Biochemist: How does a nanobody grip a stretch of β-sheet where acidic and basic side chains lie among methionine and aromatic rings? That is the problem posed by this TonB-dependent receptor from Rhodanobacter.

The target sequence, possibly a single domain, is: MGNVSGKTGNGFTYEGDYQPPSAGRVHWTATFRHNGDYAGMRHGCVHNLPGASATDLDDAIKVDIESTWTDAH

The starting nanobody is: QVQLQESGGGLVQAGGSLRLSCAASGNPFSTLHLGWYRQAPGKEREFVAAIMEFGRTEYADSVKGRFTISRDNAKNTVYLQMNSLKPEDTAVYYCASVDQNYWGQGTQVTVSS

A model of the two together, with the target as the first chain:
Amino acid sequence: MGNVSGKTGNGFTYEGDYQPPSAGRVHWTATFRHNGDYAGMRHGCVHNLPGASATDLDDAIKVDIESTWTDAH
Amino acid sequence: QVQLQESGGGLVQAGGSLRLSCAASGNPFSTLHLGWYRQAPGKEREFVAAIMEFGRTEYADSVKGRFTISRDNAKNTVYLQMNSLKPEDTAVYYCASVDQNYWGQGTQVTVSS
Repeated sequence: MGNVSGKTGNGFTYEGDYQPPSAGRVHWTATFRHNGDYAGMRHGCVHNLPGASATDLDDAIKVDIESTWTDAH
Repeated sequence: QVQLQESGGGLVQAGGSLRLSCAASGNPFSTLHLGWYRQAPGKEREFVAAIMEFGRTEYADSVKGRFTISRDNAKNTVYLQMNSLKPEDTAVYYCASVDQNYWGQGTQVTVSS
């Protein structure tokens, strides 16, 4: 339902999406690329905080996506 | 514990089609995100396509428009529909988890000219 995109601190780009909140969690998937070439995919989830804005949710998803990738690369 | 079993490989003429299957069993959380890789003789293994649990897909540029990855969650099976096959598609095709921790044994695809 939602979409995010960005760059990791170690030089990859990503495009991600996330599902509507379910049981207080938001599940996401993301594709990573380096110089336009597919590098891998990851998934994860974050807690959905009641009352959080859409911007706050997007930011939390992006942080989780980026940390999942940079810790491994 | 995860088992991935490929099937559907074979010999086909250029321009033809094949459908590969990857039946997954074991820990269902380890088989939510699956993909296909291939290795031709004398070449490094390369990414072909992947499908995530909720339907996000990715394709290598060399197969976009010709190959389609899909999933039947009831059968815990992922498919690779390969159309407009070329001799360059000749390889052993492997099903694997997207994190590459689990691999099948491979199935040979040979495309004759």

Structural biologist: Every structure and binding outcome here is a computed prediction, with no assay behind it. Numbering runs sequentially along each chain, not by an antibody scheme.

At the start, CDR2 supplies most of the contacts. Its R56 and E58 form salt bridges with target D17 and R33 respectively, M52 rests on target T29 and M41 through H43, and F54 meets target Q19. Elsewhere, binder H33 hydrogen-bonds to target H43, binder V98 touches target M41, and framework F47 lies against target Y38.

Biochemist: What does A50M+R56L do in CDR2?

Structural biologist: It is disfavored by the calculation. Binder A50 only grazes target M41, whereas R56 pairs with target D17 and hydrogen-bonds to target T31 and the E15 backbone. Leucine cannot make those bonds, but the mutant has no reliable placement, and either substitution could be responsible.

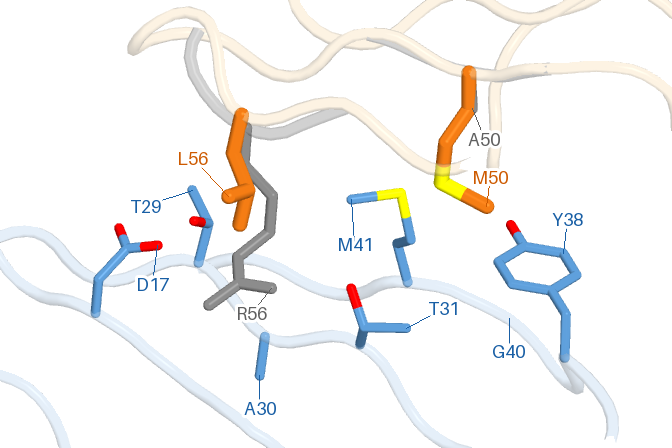
A50M+R56L is overlaid on the parent pose near target D17, T31 and M41, with old side chains gray, new ones orange and target residues blue. Dashes in these pictures mark polar contacts in a single prediction; some don't hold up in repeat predictions, and the text doesn't count them.

Biochemist: And T31Y+V98E, in CDR1 and CDR3?

Structural biologist: The predicted effect is positive, and this becomes the parent sequence. Binder E98 keeps valine's contact with target M41 and adds hydrogen bonds to the target's R42 and H43 backbone and H43 side chain, although binder H33 loses its own bond to H43. Neither residue at binder position 31 makes a steady contact, so glutamate looks the likelier contributor, though it is not tested alone.

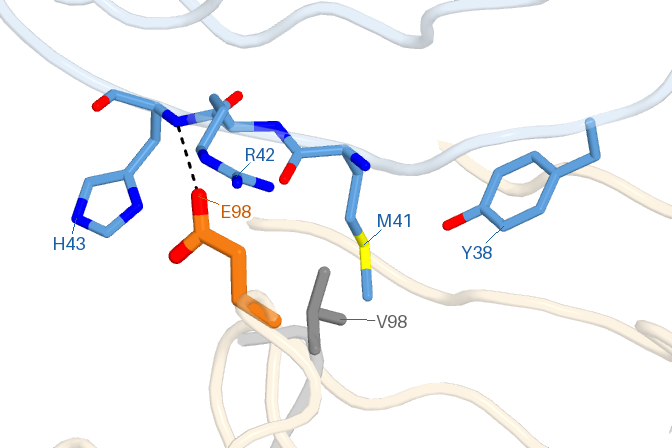
V98E is shown with target M41, R42 and H43.

Biochemist: How does M52S fare in CDR2?

Structural biologist: It is predicted to stabilize the complex and is carried forward. Methionine spans target T29, T31 and M41, while serine touches only M41. The pose shifts: binder R56 gives up its hydrogen bonds to target T31 and the E15 backbone, but binder H33 bonds to the target's M41 backbone and binder L32 reaches target H43. A smaller side chain may let CDR1 settle against the strand.

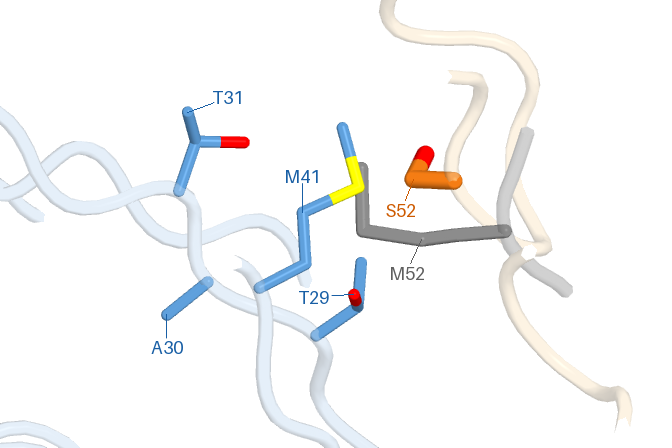
M52S appears beside target T29, T31 and M41.

Biochemist: What about F29M+I51T?

Structural biologist: That mutant is a poorer predicted binder. In CDR1, the backbone of F29 hydrogen-bonds to target H43, which M29 hardly reaches. CDR2 position 51 only brushes target M41 either way. The lost bond may matter, as may altered loop support from either substitution.

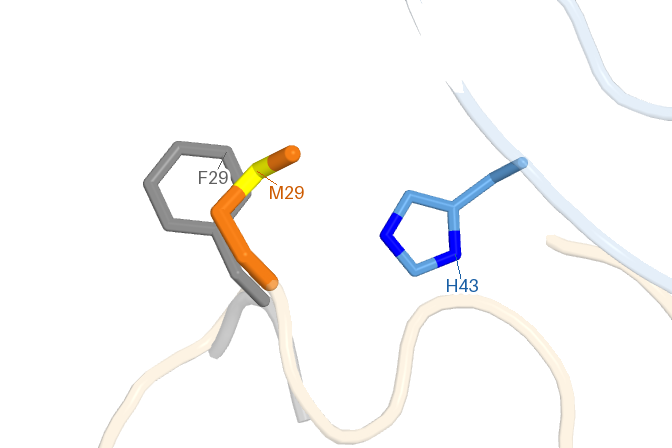
F29M is drawn with target H43.

Biochemist: Suppose the only substitution is R56I?

Structural biologist: The predicted effect is strongly negative. In the parent, this arginine bridges target E15 and D17; with isoleucine, no dependable pose emerges. Removing the positive partner of those carboxylates is a plausible cause.

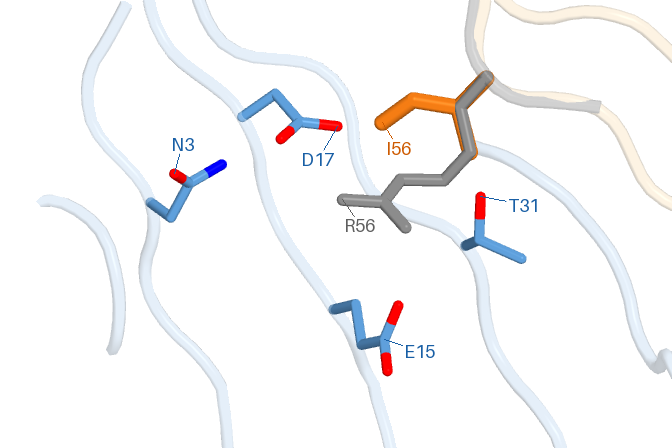
R56I is superimposed on the parent pose near target E15 and D17.

Biochemist: What comes of A50G+D99T?

Structural biologist: The calculation heavily disfavors it. Binder A50 sits against target Y38 and M41, and D99 in CDR3 against target R42. The pair removes a methyl group and a negative charge from those spots, but the mutant cannot be placed with confidence, and the two effects cannot be separated.

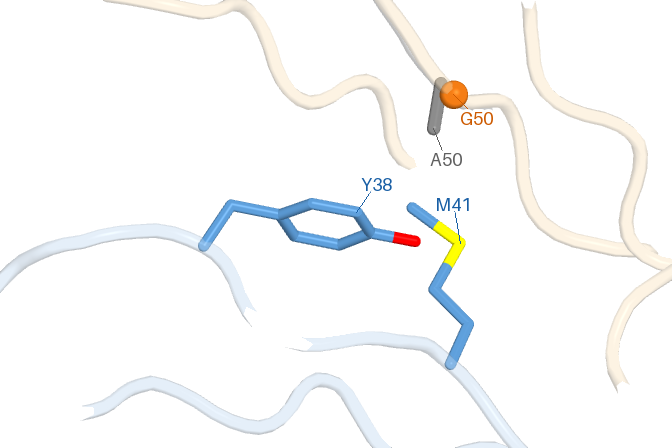
A50G is shown by target Y38 and M41.

Biochemist: And E53H, in CDR2?

Structural biologist: It is predicted to destabilize the complex. Glutamate hydrogen-bonds to target H27, whereas histidine merely skims target T29. Binder L32 and H33 also lose contact with target H43 and R42 respectively. Those losses seem to outweigh a new bond from the binder's Y31 backbone to target H43.

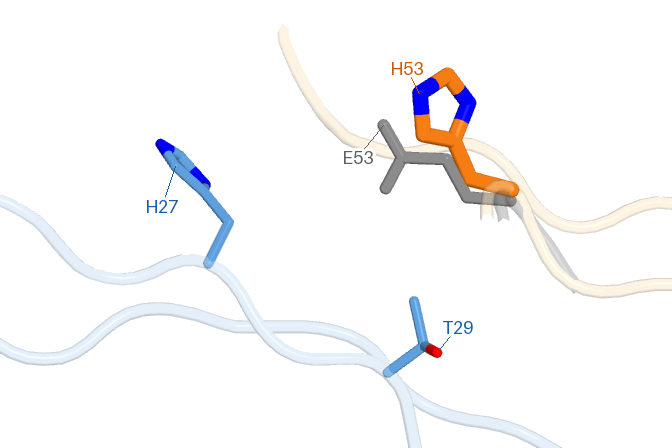
E53H appears with target H27 and T29.

Biochemist: What happens with S52I?

Structural biologist: It gives a far poorer predicted binder. Isoleucine touches target T29 as well as M41, and binder R56 regains its earlier hydrogen bonds. However, binder H33 loses its hold on target M41, and binder L32 leaves target H43. This largely reverses the changes seen with serine, suggesting that bulk here keeps CDR1 from seating.

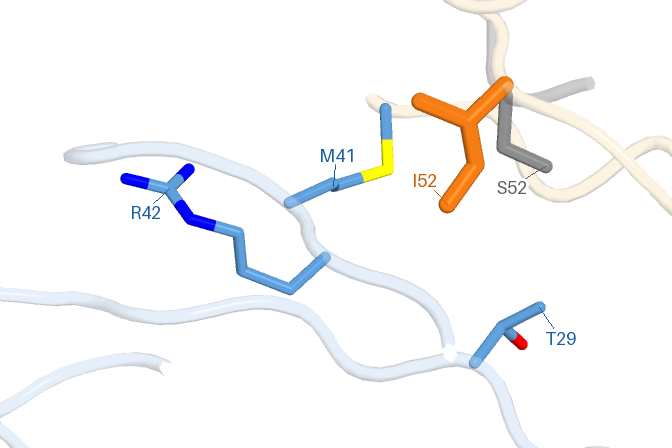
S52I is shown near target T29, M41 and R42, with the parent overlaid on the mutant pose.

Biochemist: How about R56T+Q100E?

Structural biologist: It is strongly disfavored, with no trustworthy pose. Threonine cannot replace arginine's salt bridges to target E15 and D17, while Q100 in CDR3 has no steady contact to lose. I suspect position 56, though the added negative charge could also hurt.

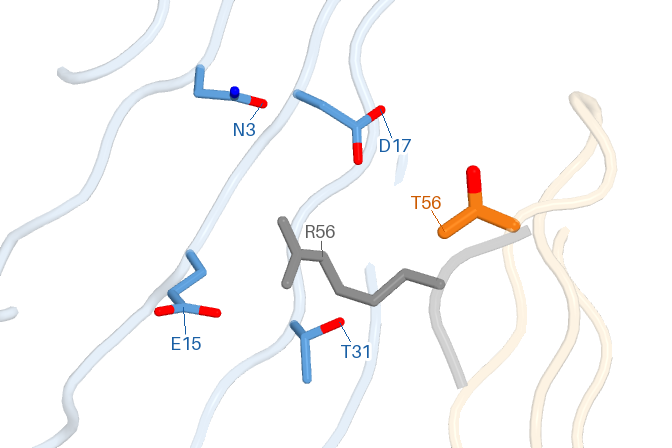
R56T is drawn near target E15 and D17.

Biochemist: What does the calculation make of H33P+D99E?

Structural biologist: It favors the pair, which enters the parent sequence. In CDR1, proline gives up histidine's bond to the target's M41 backbone but lies across M41, R42 and H43. Where binder D99 touches just target R42, the longer E99 also hydrogen-bonds to target H43, through both its backbone and its ring. Binder Y31 and F54 pick up target H27 and Y18 respectively, and binder E53 loses its bond to H27. Neither substitution can claim the gain alone.

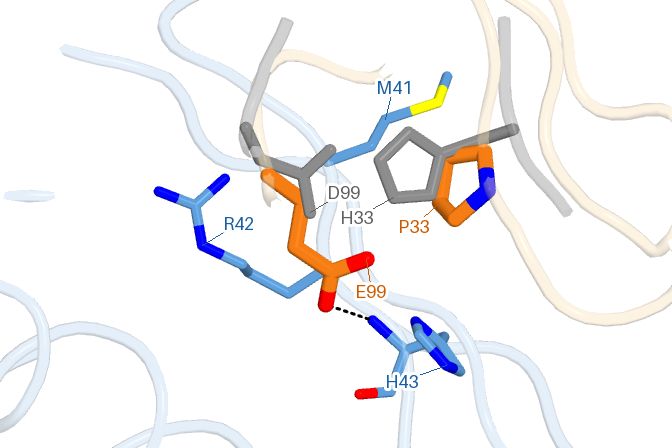
H33P+D99E is shown along target M41, R42 and H43.

Biochemist: And Y31D+R56I?

Structural biologist: The predicted effect is about neutral, so the parent stays. Binder D31 trades tyrosine's packing against target H27 and H43 for a backbone bond to H43. Binder I56 touches target D17 without the salt bridges. New contacts from binder E53 to target T29 and H43 may compensate; evidently arginine is not indispensable in every background.

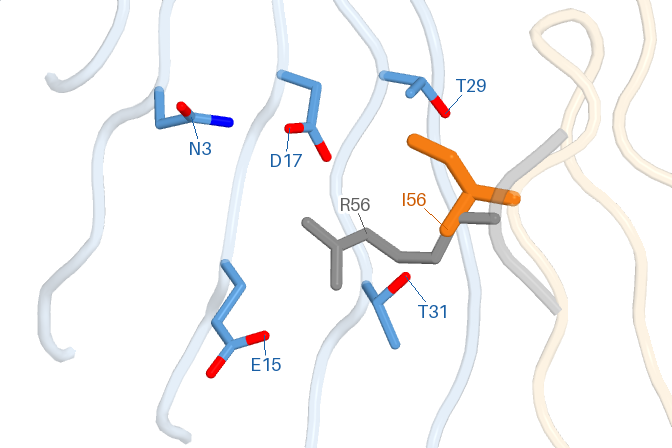
R56I appears beside target E15, D17 and T29.

Biochemist: What does E53H do in the current parent?

Structural biologist: Here it makes a better predicted binder and is kept. Both side chains only graze target T29, so the contacts do not explain the gain. Glutamate's bond to target H27 is already gone, which may be why replacing it no longer carries a cost.

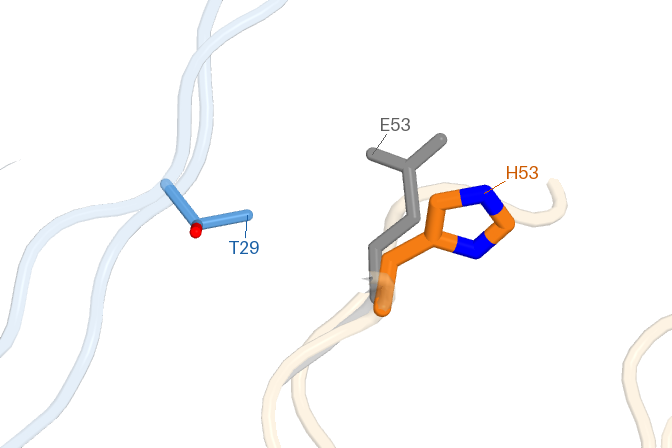
E53H is drawn with target T29.

Biochemist: What follows from Y31D+E99D?

Structural biologist: The pair is predicted to destabilize the complex greatly. Binder D31 scarcely reaches target H27 and H43, where tyrosine packs. Binder D99 loses the hydrogen bonds to target H43, and binder E98 makes new contacts but loses its salt bridge to target R42. Since position 99 keeps its charge, reach may matter there, though Y31D could share the blame.

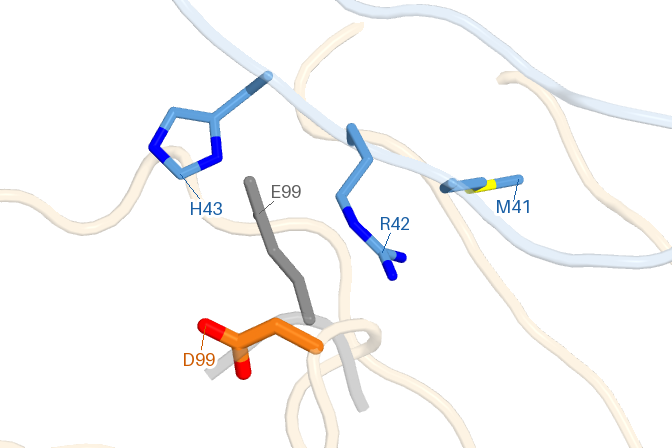
E99D is shown near target R42 and H43.

Biochemist: And F29Y, in CDR1?

Structural biologist: Predicted binding is essentially unchanged, and phenylalanine stays. Neither ring has a lasting contact with the target, so the added hydroxyl apparently finds nothing to do.

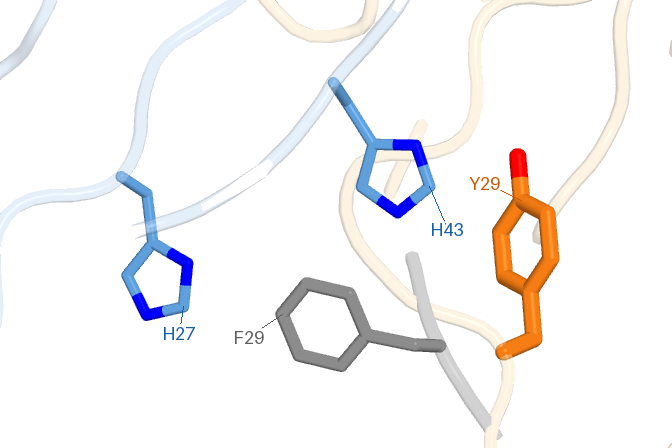
F29Y appears with target H27 and H43.

Biochemist: How does R56L fare alone?

Structural biologist: Its predicted effect is negative. Leucine rests against target D17 but cannot form arginine's salt bridges with it and E15. Binder E99 also loses packing and a backbone bond at target H43. Nonpolar contact seems an incomplete substitute for charge pairing in this parent.

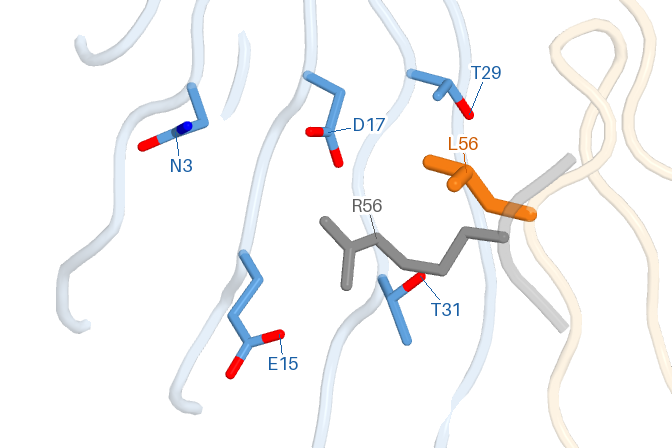
R56L is drawn beside target E15 and D17.

Biochemist: What about A50E+R56K?

Structural biologist: This mutant is disfavored. Lysine keeps the bridge to target E15 and bonds to target T31, but lets go of D17. Binder E50 still touches target M41 and adds a hydrogen bond to target Y38. Lysine may span the two acids less well than arginine's broad guanidinium, or a carboxylate may be costly beside methionine.

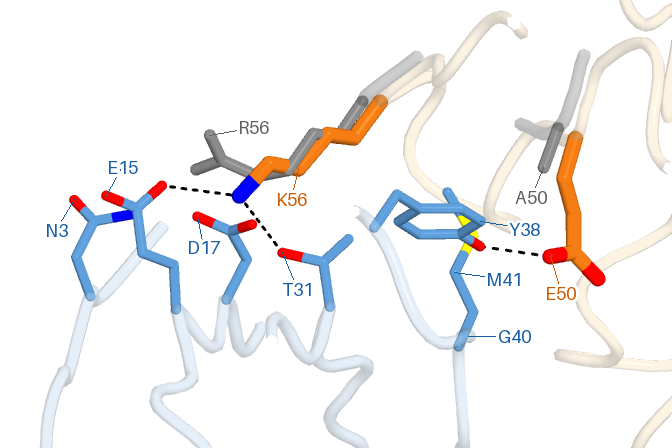
A50E+R56K is shown with target E15, D17, T31, Y38 and M41.

Biochemist: And E99F, in CDR3?

Structural biologist: It is a poorer predicted binder. The ring lies against target R42 and A72, but glutamate's hydrogen bonds to target H43 disappear, as does the bridge from binder E98 to R42. The new packing apparently cannot repay those polar losses.

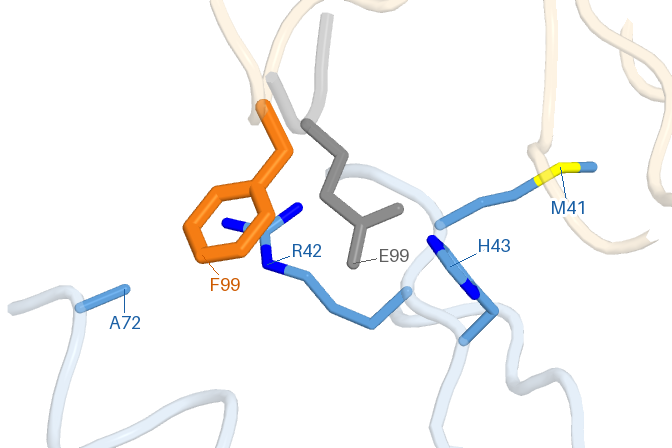
E99F appears near target R42, H43 and A72.

Biochemist: What does A50S do?

Structural biologist: It is predicted to destabilize the complex. Serine keeps alanine's contact with target M41 and even adds packing and a hydrogen bond with target Y38, so the contacts leave this unexplained. Perhaps stripping water from the hydroxyl costs more than the bond returns.

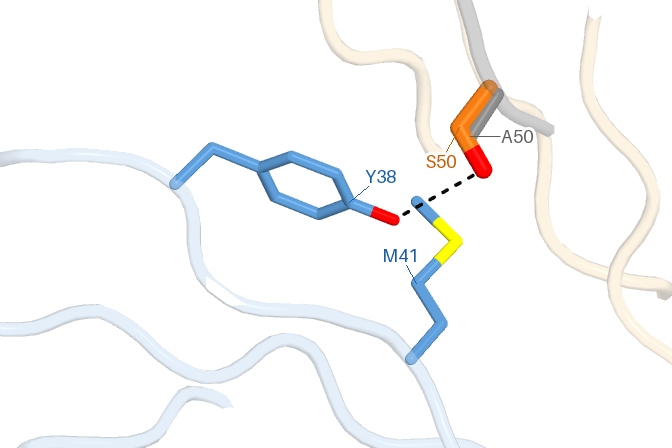
A50S is drawn with target Y38 and M41.

Biochemist: How about Y31S?

Structural biologist: The calculation disfavors it. The CDR1 tyrosine lies against target H27 and H43, while serine just brushes H43. A broad ring probably covers those histidines in a way serine cannot.

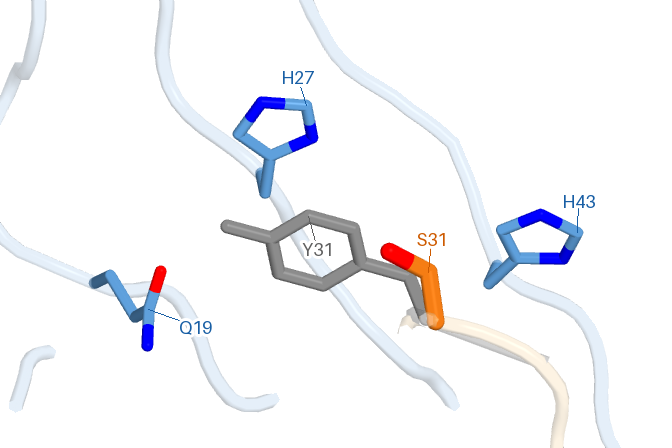
Y31S is shown near target Q19, H27 and H43.

Biochemist: Which design comes out best overall?

Structural biologist: The one carrying T31Y+H33P+M52S+E53H+V98E+D99E. It is a far better predicted binder than the starting nanobody, with moderate confidence in its modelled interface.

Its sequence is: QVQLQESGGGLVQAGGSLRLSCAASGNPFSYLPLGWYRQAPGKEREFVAAISHFGRTEYADSVKGRFTISRDNAKNTVYLQMNSLKPEDTAVYYCASEEQNYWGQGTQVTVSS

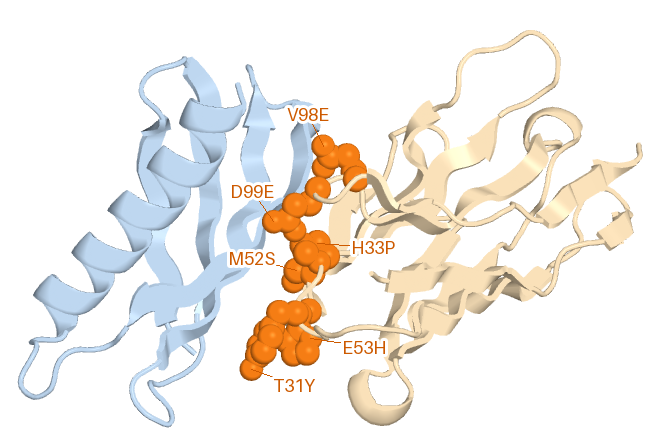
The whole final complex has the target in pale blue and the binder in pale orange, with side chains that differ from the start as orange spheres.

Biochemist: So what does this target want from a binder?

Structural biologist: The predictions favor compact residues in the middle of the interface, with matched charges and rings around them. Binder A50 and P33 sit against target M41, and binder S52 against target T29. Binder R56 pairs with target E15 and D17, binder E58 with target R33, and binder E98 with target R42, while binder E99 hydrogen-bonds to target H43.

Among the rings, binder Y31 covers target H27 and H43, binder F47 meets target Y38, and binder F54 spreads over target M1, D17 through Q19 and H27 through T29. The case for binder F47, F54 and E58 rests on modelled contacts alone, and H53 is favored only in the later background.

On the binder, the predictions argue against bulk at 52, polar replacements at 50, a small serine at 31, and giving up glutamate's reach and hydrogen bonding at 99. In most backgrounds, they also favor keeping arginine at 56, opposite the target's pair of acids.